Student: The target is the nucleoid-associated protein YbaB from Mycobacterium.

Target sequence: MSSVHPEVQKAMDFADQVSERLMASLDEMRTYTAERLSEDREIAVKVDMNGELVDLWLKPGVLDRKSAAAIAKEISRLVAAANEDAAAAVARLYQETTADEPAADVDEAS

Starting binder: MIEVLRRLARRLAKSPNPAAQLAKKLLAIALRPVEYFEKNPKSPEDRRAMRKVVKRIIKRVEEYVEEEEEKEEQ

Co-folded model of the target and the binder:
Amino acid sequence: MSSVHPEVQKAMDFADQVSERLMASLDEMRTYTAERLSEDREIAVKVDMNGELVDLWLKPGVLDRKSAAAIAKEISRLVAAANEDAAAAVARLYQETTADEPAADVDEAS
Amino acid sequence: MIEVLRRLARRLAKSPNPAAQLAKKLLAIALRPVEYFEKNPKSPEDRRAMRKVVKRIIKRVEEYVEEEEEKEEQ
Repeated sequence: MSSVHPEVQKAMDFADQVSERLMASLDEMRTYTAERLSEDREIAVKVDMNGELVDLWLKPGVLDRKSAAAIAKEISRLVAAANEDAAAAVARLYQETTADEPAADVDEAS
Repeated sequence: MIEVLRRLARRLAKSPNPAAQLAKKLLAIALRPVEYFEKNPKSPEDRRAMRKVVKRIIKRVEEYVEEEEEKEEQ
């Protein structure tokens, strides 16, 4: 038997729903990586949602074909591009996570 | 219960990553029904139901915070 007032039940249901959505978003962020491959497909980088480098791949033999300075410059360019992708992903997840906060059965612009 | 959530928020606030920022928002949202009841106390039954939901949210957040702290220690 439920003796909880309907308005209280609605608030509790909202809190549960939002918390589940936020936990799902946190799991998604934890596993997210943005990847970029160089034009010649010899260098790839992965960054996480913070934009931190979590993986670097160099095609075998690239160190014999390119100088260390050239490789470092390409890595920097790829990381910058991957950081832009990660920033876009963060914005998307934040928007998706917060989309239902204003959905209280009433339009925000009254 | 509010004190537990406040402590978890402080532990998360030490981390600058986007996941910690979303977790802080989760804690703020979890506090909404508590604030609602403190302004409009209705009955003991309402408080008991609210406590069950808040305890569930606290448990979820505690698990997340501990995982994040393990990563930071590595």

Tutor: All structures and binding effects here are computed predictions, not measurements.

Student: What do P33I, K42V, R56Y and R60D do to the starting binder?

Tutor: Predicted affinity falls, so the start remains the parent, the design we build on. Binder Lys42, Arg56 and Arg60 form salt bridges with target Glu7, Asp16 and Glu20, while Pro33 has no stable partner. The variant cannot be placed reliably, perhaps because those positive charges are gone.

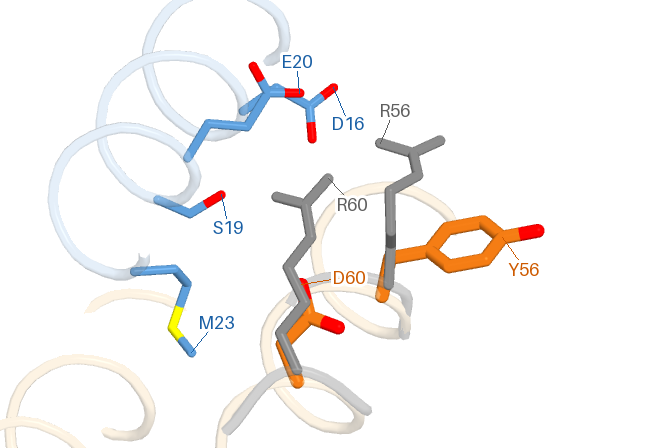
R60D and R56Y overlaid on the parent's pose, with old side chains gray, new ones orange, and target Asp16, Ser19, Glu20 and Met23 blue. Throughout, dashed lines are the polar contacts of just the one model drawn; the description keeps to bonds found in a majority of the models.

Student: What about A19P, I29V and K52R?

Tutor: This variant is predicted to bind much more tightly and becomes the parent. In binder helix 2, Ala19 only grazed the target, whereas Pro19 rests against target Met29 and Met49. The smaller Val29 trades target Phe14 for Ala15, and position 52 still has no lasting contact. The binder shifts, bringing its Leu22 against target Ser25 and Leu26. Better nonpolar fit is plausible, but no substitution can be credited alone.

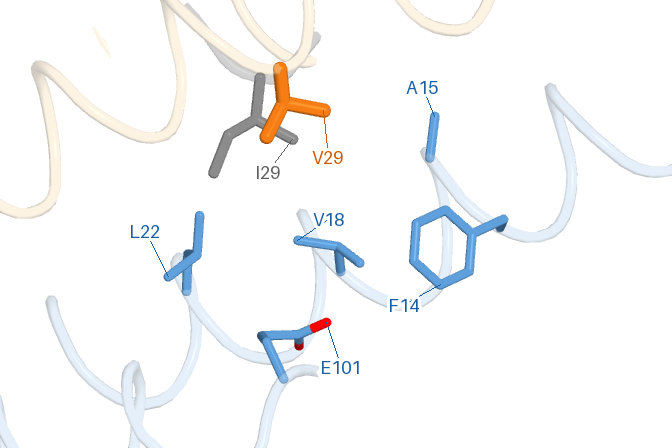
I29V beside target Phe14, Ala15 and Val18.

Student: And V4E, V29I and V53I?

Tutor: The modelled interface deteriorates sharply, leaving no dependable pose. In the parent, Val29 touches target Ala15, Val53 meets target Met12 and Asp16, and Val4 lies outside the interface. The larger isoleucines may crowd those sites, or glutamate may disturb helix 1.

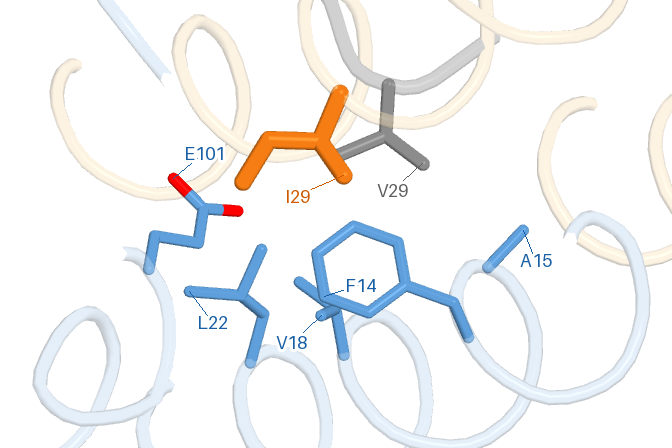
V29I beside target Phe14, Ala15 and Val18.

Student: What does N40Y do alone?

Tutor: It is predicted to diminish binding greatly. Neither side chain at this loop position holds a target contact. Binder Phe37 gains target Val8, and binder Asp46 stops packing against target His5, but that hardly explains so large a drop.

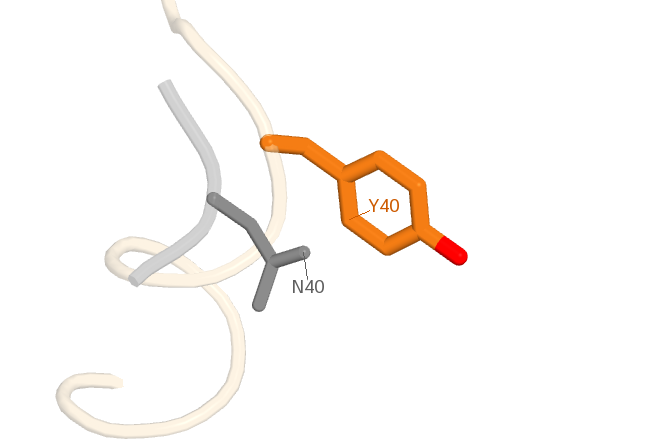
N40Y, with no target residue near enough to draw.

Student: How about L26R, D46S, M50G and Y64K?

Tutor: Predicted affinity falls steeply, and the binder's placement becomes uncertain. The parent's Leu26 lies against target Ser19, Leu22 and Met23, its Met50 against Met12, and its Tyr64 against Leu26 and Arg30. Its Asp46 hydrogen-bonds to target His5. Putting charges or glycine on these largely greasy patches probably strips away packing.

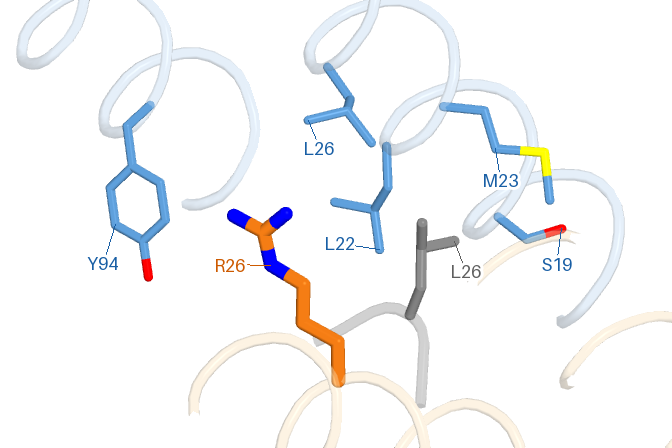
L26R overlaid on the parent's pose, near target Ser19, Leu22 and Met23.

Student: What happens with E67H?

Tutor: The variant is far inferior by the score. Glu67 in binder helix 3 forms a salt bridge with target Arg30, whereas histidine, usually neutral, finds no steady partner. The pose moves, and binder Leu22 leaves target Ser25 and Leu26, suggesting that the charge pair helps align the wider interface.

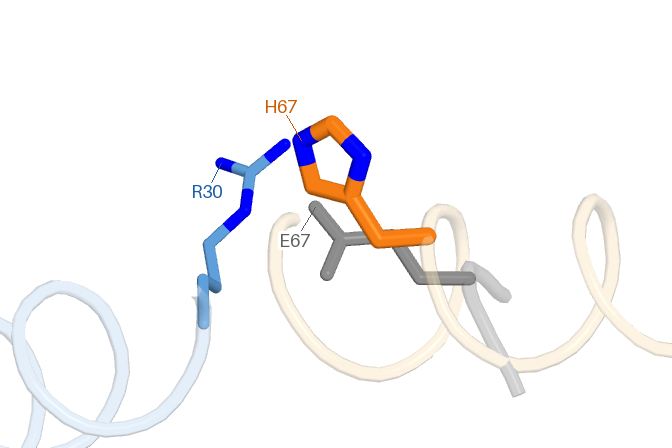
E67H beside target Arg30.

Student: And P18V, K25L and R56L?

Tutor: They are predicted to diminish binding severely, with no trustworthy arrangement emerging. The parent's Pro18 sits against target Met29, Val90 and Tyr94, and its Lys25 against Tyr94 and Thr98. Leucine cannot reproduce Arg56's salt bridge to target Asp16, which may be part of the cost.

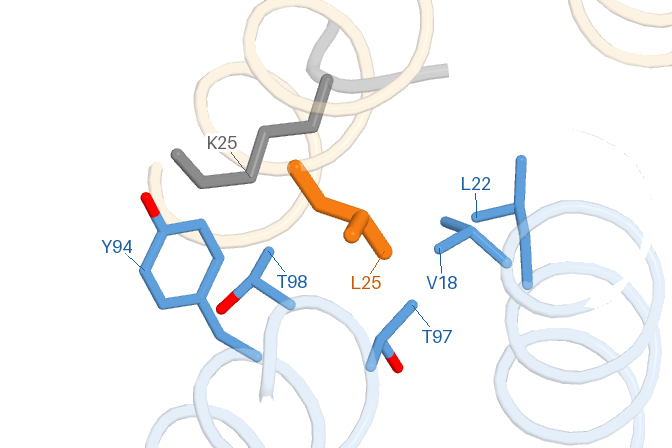
K25L near target Tyr94, Thr97 and Thr98.

Student: What does K71R do?

Tutor: Predicted affinity rises, and this becomes the parent. Lys71, near the end of binder helix 3, sat close to the similarly charged target Arg30. Arg71 instead lies against target Asn50 and Glu52, forming a salt bridge with the latter. Its longer reach appears to exchange repulsion for attraction. Binder Gln21 also gains a hydrogen bond to target Tyr94.

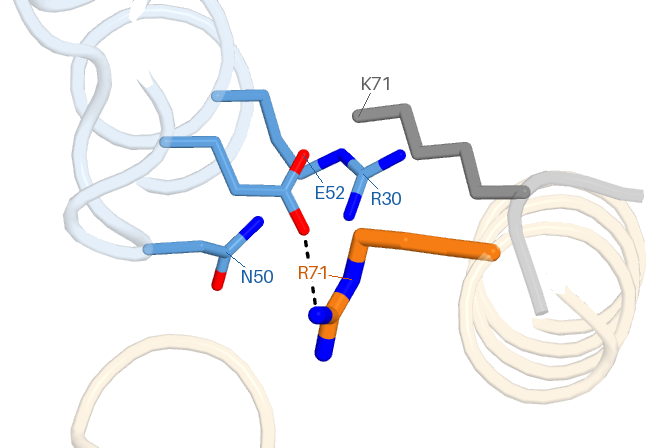
K71R among target Arg30, Asn50 and Glu52.

Student: What about P18N, R32E, E45G and R56I?

Tutor: The modelled interface deteriorates badly. Binder position 18 loses target Met29, Val90 and Tyr94, position 32 loses Val106, and position 56 loses its bridge to Asp16. In the shifted pose, Gly45 makes a backbone hydrogen bond with target Ser3, apparently too little compensation.

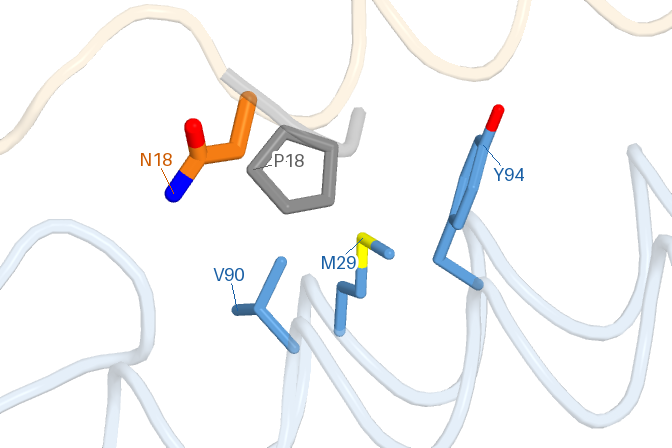
P18N near target Met29, Val90 and Tyr94.

Student: And L22A, K25P, E45D and V53A?

Tutor: This variant is predicted to bind far more weakly. Binder Ala22 gives up leucine's hold on target Ser25, Leu26, Met29 and Tyr94. Pro25 loses target Tyr94 and Thr98 and may distort helix 2. The binder repositions, though its Asp45 hydrogen-bonds to target Ser3 and its Ala53 still reaches Met12.

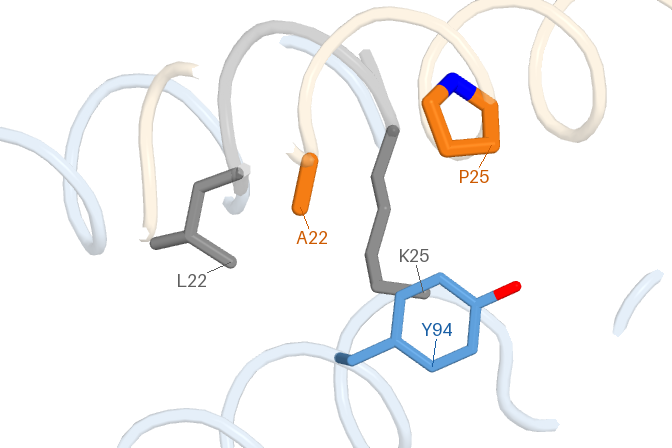
L22A and K25P near target Tyr94, with the parent overlaid on the new pose.

Student: How does N40Y fare on the parent carrying Arg71?

Tutor: Predicted affinity falls sharply. Unlike asparagine, Tyr40 touches target Glu7, but binder Asp46, Ala49 and Met50 lose their packing against target His5, Val4 and Met12. The ring seems to unsettle neighbouring contacts.

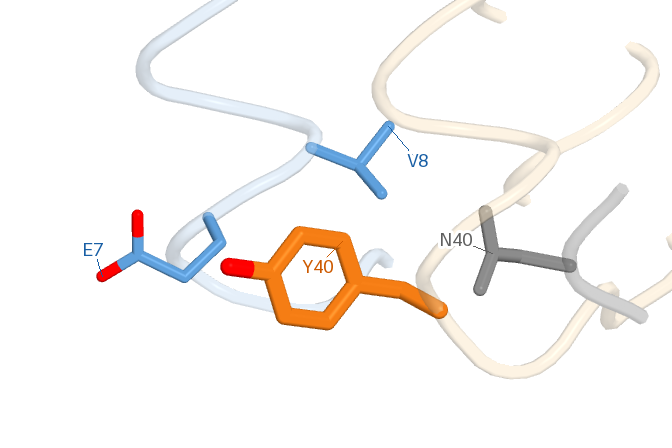
N40Y near target Glu7 and Val8, with the parent overlaid on the new pose.

Student: What about K25E, P33A, Y36A and R60K?

Tutor: They are predicted to boost binding, and all carry forward. Binder Glu25 hydrogen-bonds to target Tyr94 in place of lysine's packing. Ala33 keeps target Met12 and may suit the helix better than proline, while Ala36 only brushes the surface. Lys60 retains target Met23 and the bridge to Asp27, adding Leu26 despite lying near positive Arg30. The binder's loop also engages, with Asn40, Pro41 and Ser43 meeting target Val8, His5 and Ser3, although some nearby packing is lost. Individual contributions remain unresolved.

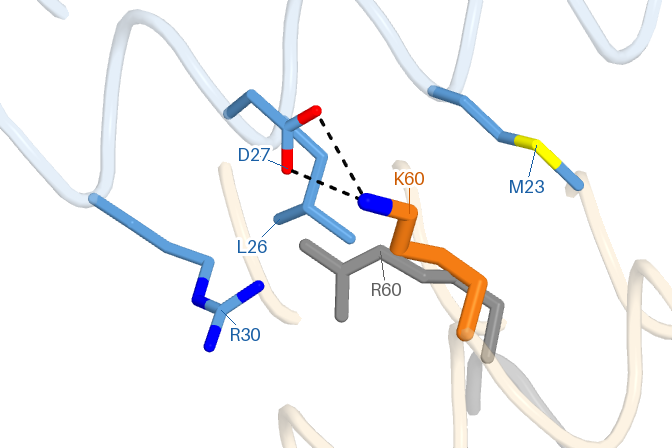
R60K among target Met23, Leu26, Asp27 and Arg30.

Student: And M50W, E67Y, E68R and R71H?

Tutor: The result is far inferior by the score and has no reliable pose. The parent's Glu68 is peripheral, but its Glu67 and Arg71 pair with target Arg30 and Glu52. Both bridges are presumably forfeited, and tryptophan may be too bulky where Met50 meets target Met12.

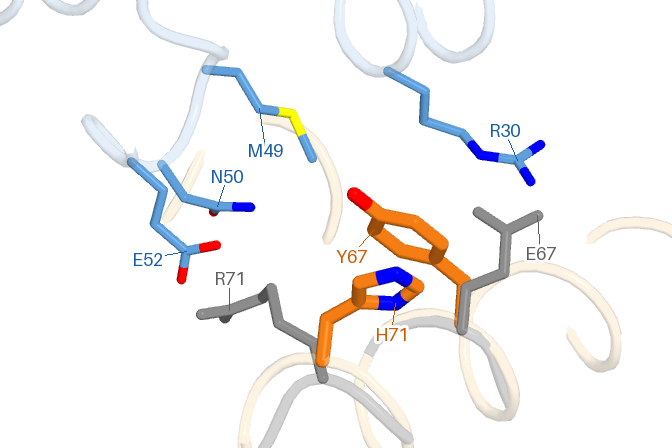
R71H and E67Y overlaid on the parent's pose, near target Arg30, Asn50 and Glu52.

Student: What if N40Y comes with A49D and E73A?

Tutor: The variant is predicted to bind more weakly. Tyr40 adds target His5 and Glu7 to Val8, position 49 still skims target Met12, and position 73 stays unengaged. Despite gains elsewhere, binder Ser43 loses its hydrogen bond to target Ser3 and Ala33 leaves target Met12, which may outweigh them.

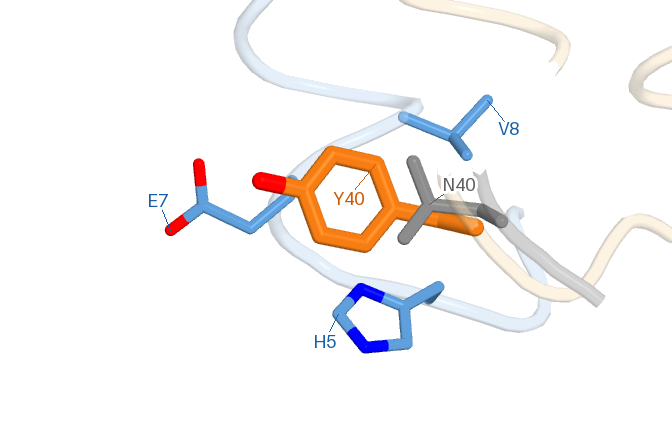
N40Y beside target His5, Glu7 and Val8.

Student: How about L22V, D46F, E63L and E68L?

Tutor: The modelled interface deteriorates greatly, and the pose moves. Binder Val22 keeps most of leucine's partners, and positions 63 and 68 lose only glancing contacts. Phe46 reaches target Val8 and Met12 but lacks aspartate's hydrogen bonds to His5, a plausible source of the loss.

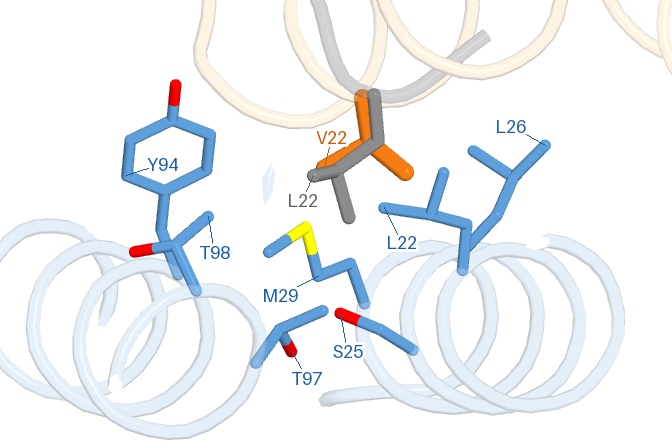
L22V near target Leu22, Leu26, Met29 and Tyr94.

Student: And N40Y alone on this parent?

Tutor: It is predicted to diminish binding substantially. Tyr40 spans target His5, Glu7 and Val8, where asparagine met only Val8. Yet binder Pro18, Ala33 and Ser43 lose interactions with target Met29, Met12 and Ser3. A side chain can touch more of the target while the whole fit suffers.

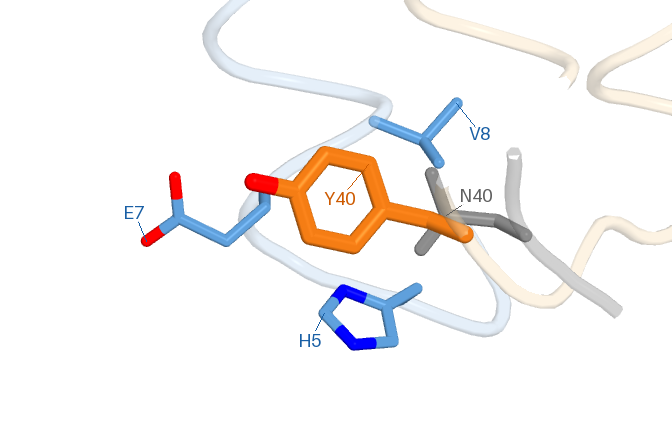
N40Y near target His5, Glu7 and Val8.

Student: What do P19A, A33S, A36V and R56I do?

Tutor: Predicted affinity falls. Binder Ala19 keeps target Met49 but loses Met29, and Ser33 leaves target Met12. Val36 picks up target Ala11, while Ile56 exchanges polar bonds to target Asp16 and Ser19 for contact with Met23. The new packing apparently fails to cover the losses.

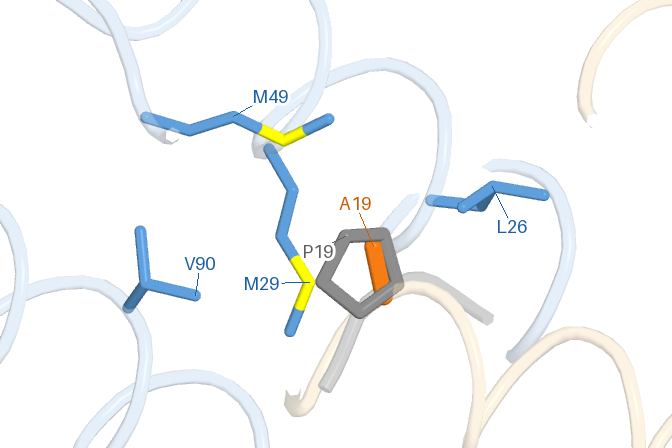
P19A near target Met29 and Met49.

Student: What about V4Q, P18L and N40Y?

Tutor: This variant is predicted to bind much more weakly. Binder Gln4 stays off the interface, Leu18 swaps target Met29 for Ala91, and Tyr40 swaps target Val8 for His5 and Glu7. Binder Asp46 also loses its bond to the His5 backbone. Since N40Y is costly alone, the share due to P18L is unclear.

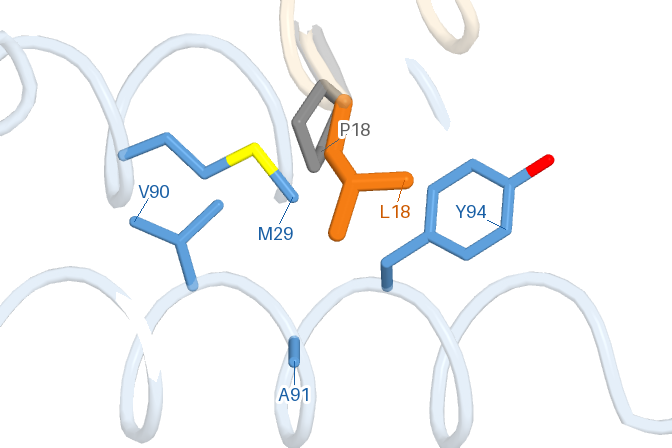
P18L among target Met29, Val90, Ala91 and Tyr94.

Student: And V4Q and P18L with Y64V?

Tutor: That combination is far inferior by the score. Binder Gln4 remains unengaged, and Leu18 again trades target Met29 for Ala91. Val64 keeps target Leu26 but loses Arg30, probably because it lacks the ring's reach. Binder Arg52 also loses the salt bridge it makes to target Asp16 in this parent.

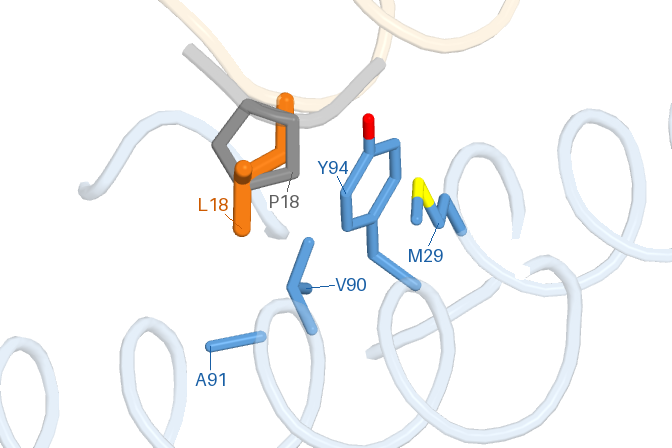
P18L beside target Met29, Val90, Ala91 and Tyr94.

Student: Which design comes out best overall?

Tutor: The one carrying A19P, K25E, I29V, P33A, Y36A, K52R, R60K and K71R. It is predicted to bind far more tightly than the start, with a confidently modelled interface.

Final sequence: MIEVLRRLARRLAKSPNPPAQLAKELLAVALRAVEAFEKNPKSPEDRRAMRRVVKRIIKKVEEYVEEEEEREEQ

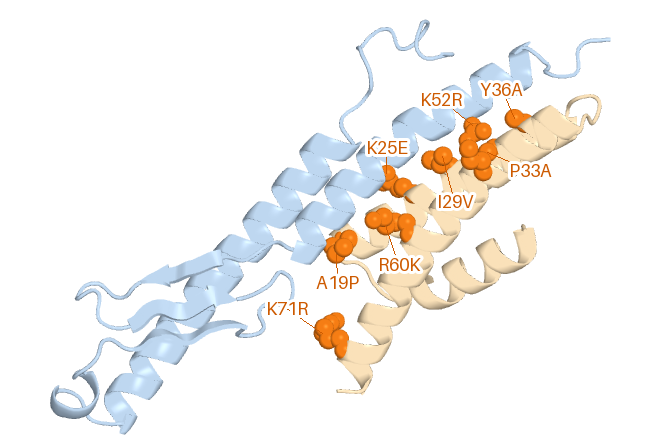
The final complex, with the target pale blue, the binder pale orange and side chains that differ from the start as orange spheres.

Student: So what does this target want from a binder?

Tutor: The predictions favor nonpolar packing supported by matched polar partners, though most positions were changed only in groups. On binder helix 2, that means prolines at 18 and 19 and leucine at 22 around target Met29, leucine at 26, compact residues at 29 and 33, and hydrogen bonds from 21 and 25 to target Tyr94. On helix 3, Met50 and Val53 cover target Met12, and Tyr64 covers target Leu26 and Arg30.

They also favor binder Asp46 bonding to target His5, and positive side chains at 52, 56 and 60 facing target Asp16 and Asp27. Single substitutions give the clearest support for glutamate at 67 opposite target Arg30, arginine at 71 opposite target Glu52, and asparagine over tyrosine at 40. The predictions argue against bulk at that loop position, charges on the greasy patches, and trading salt bridges for extra hydrophobic surface.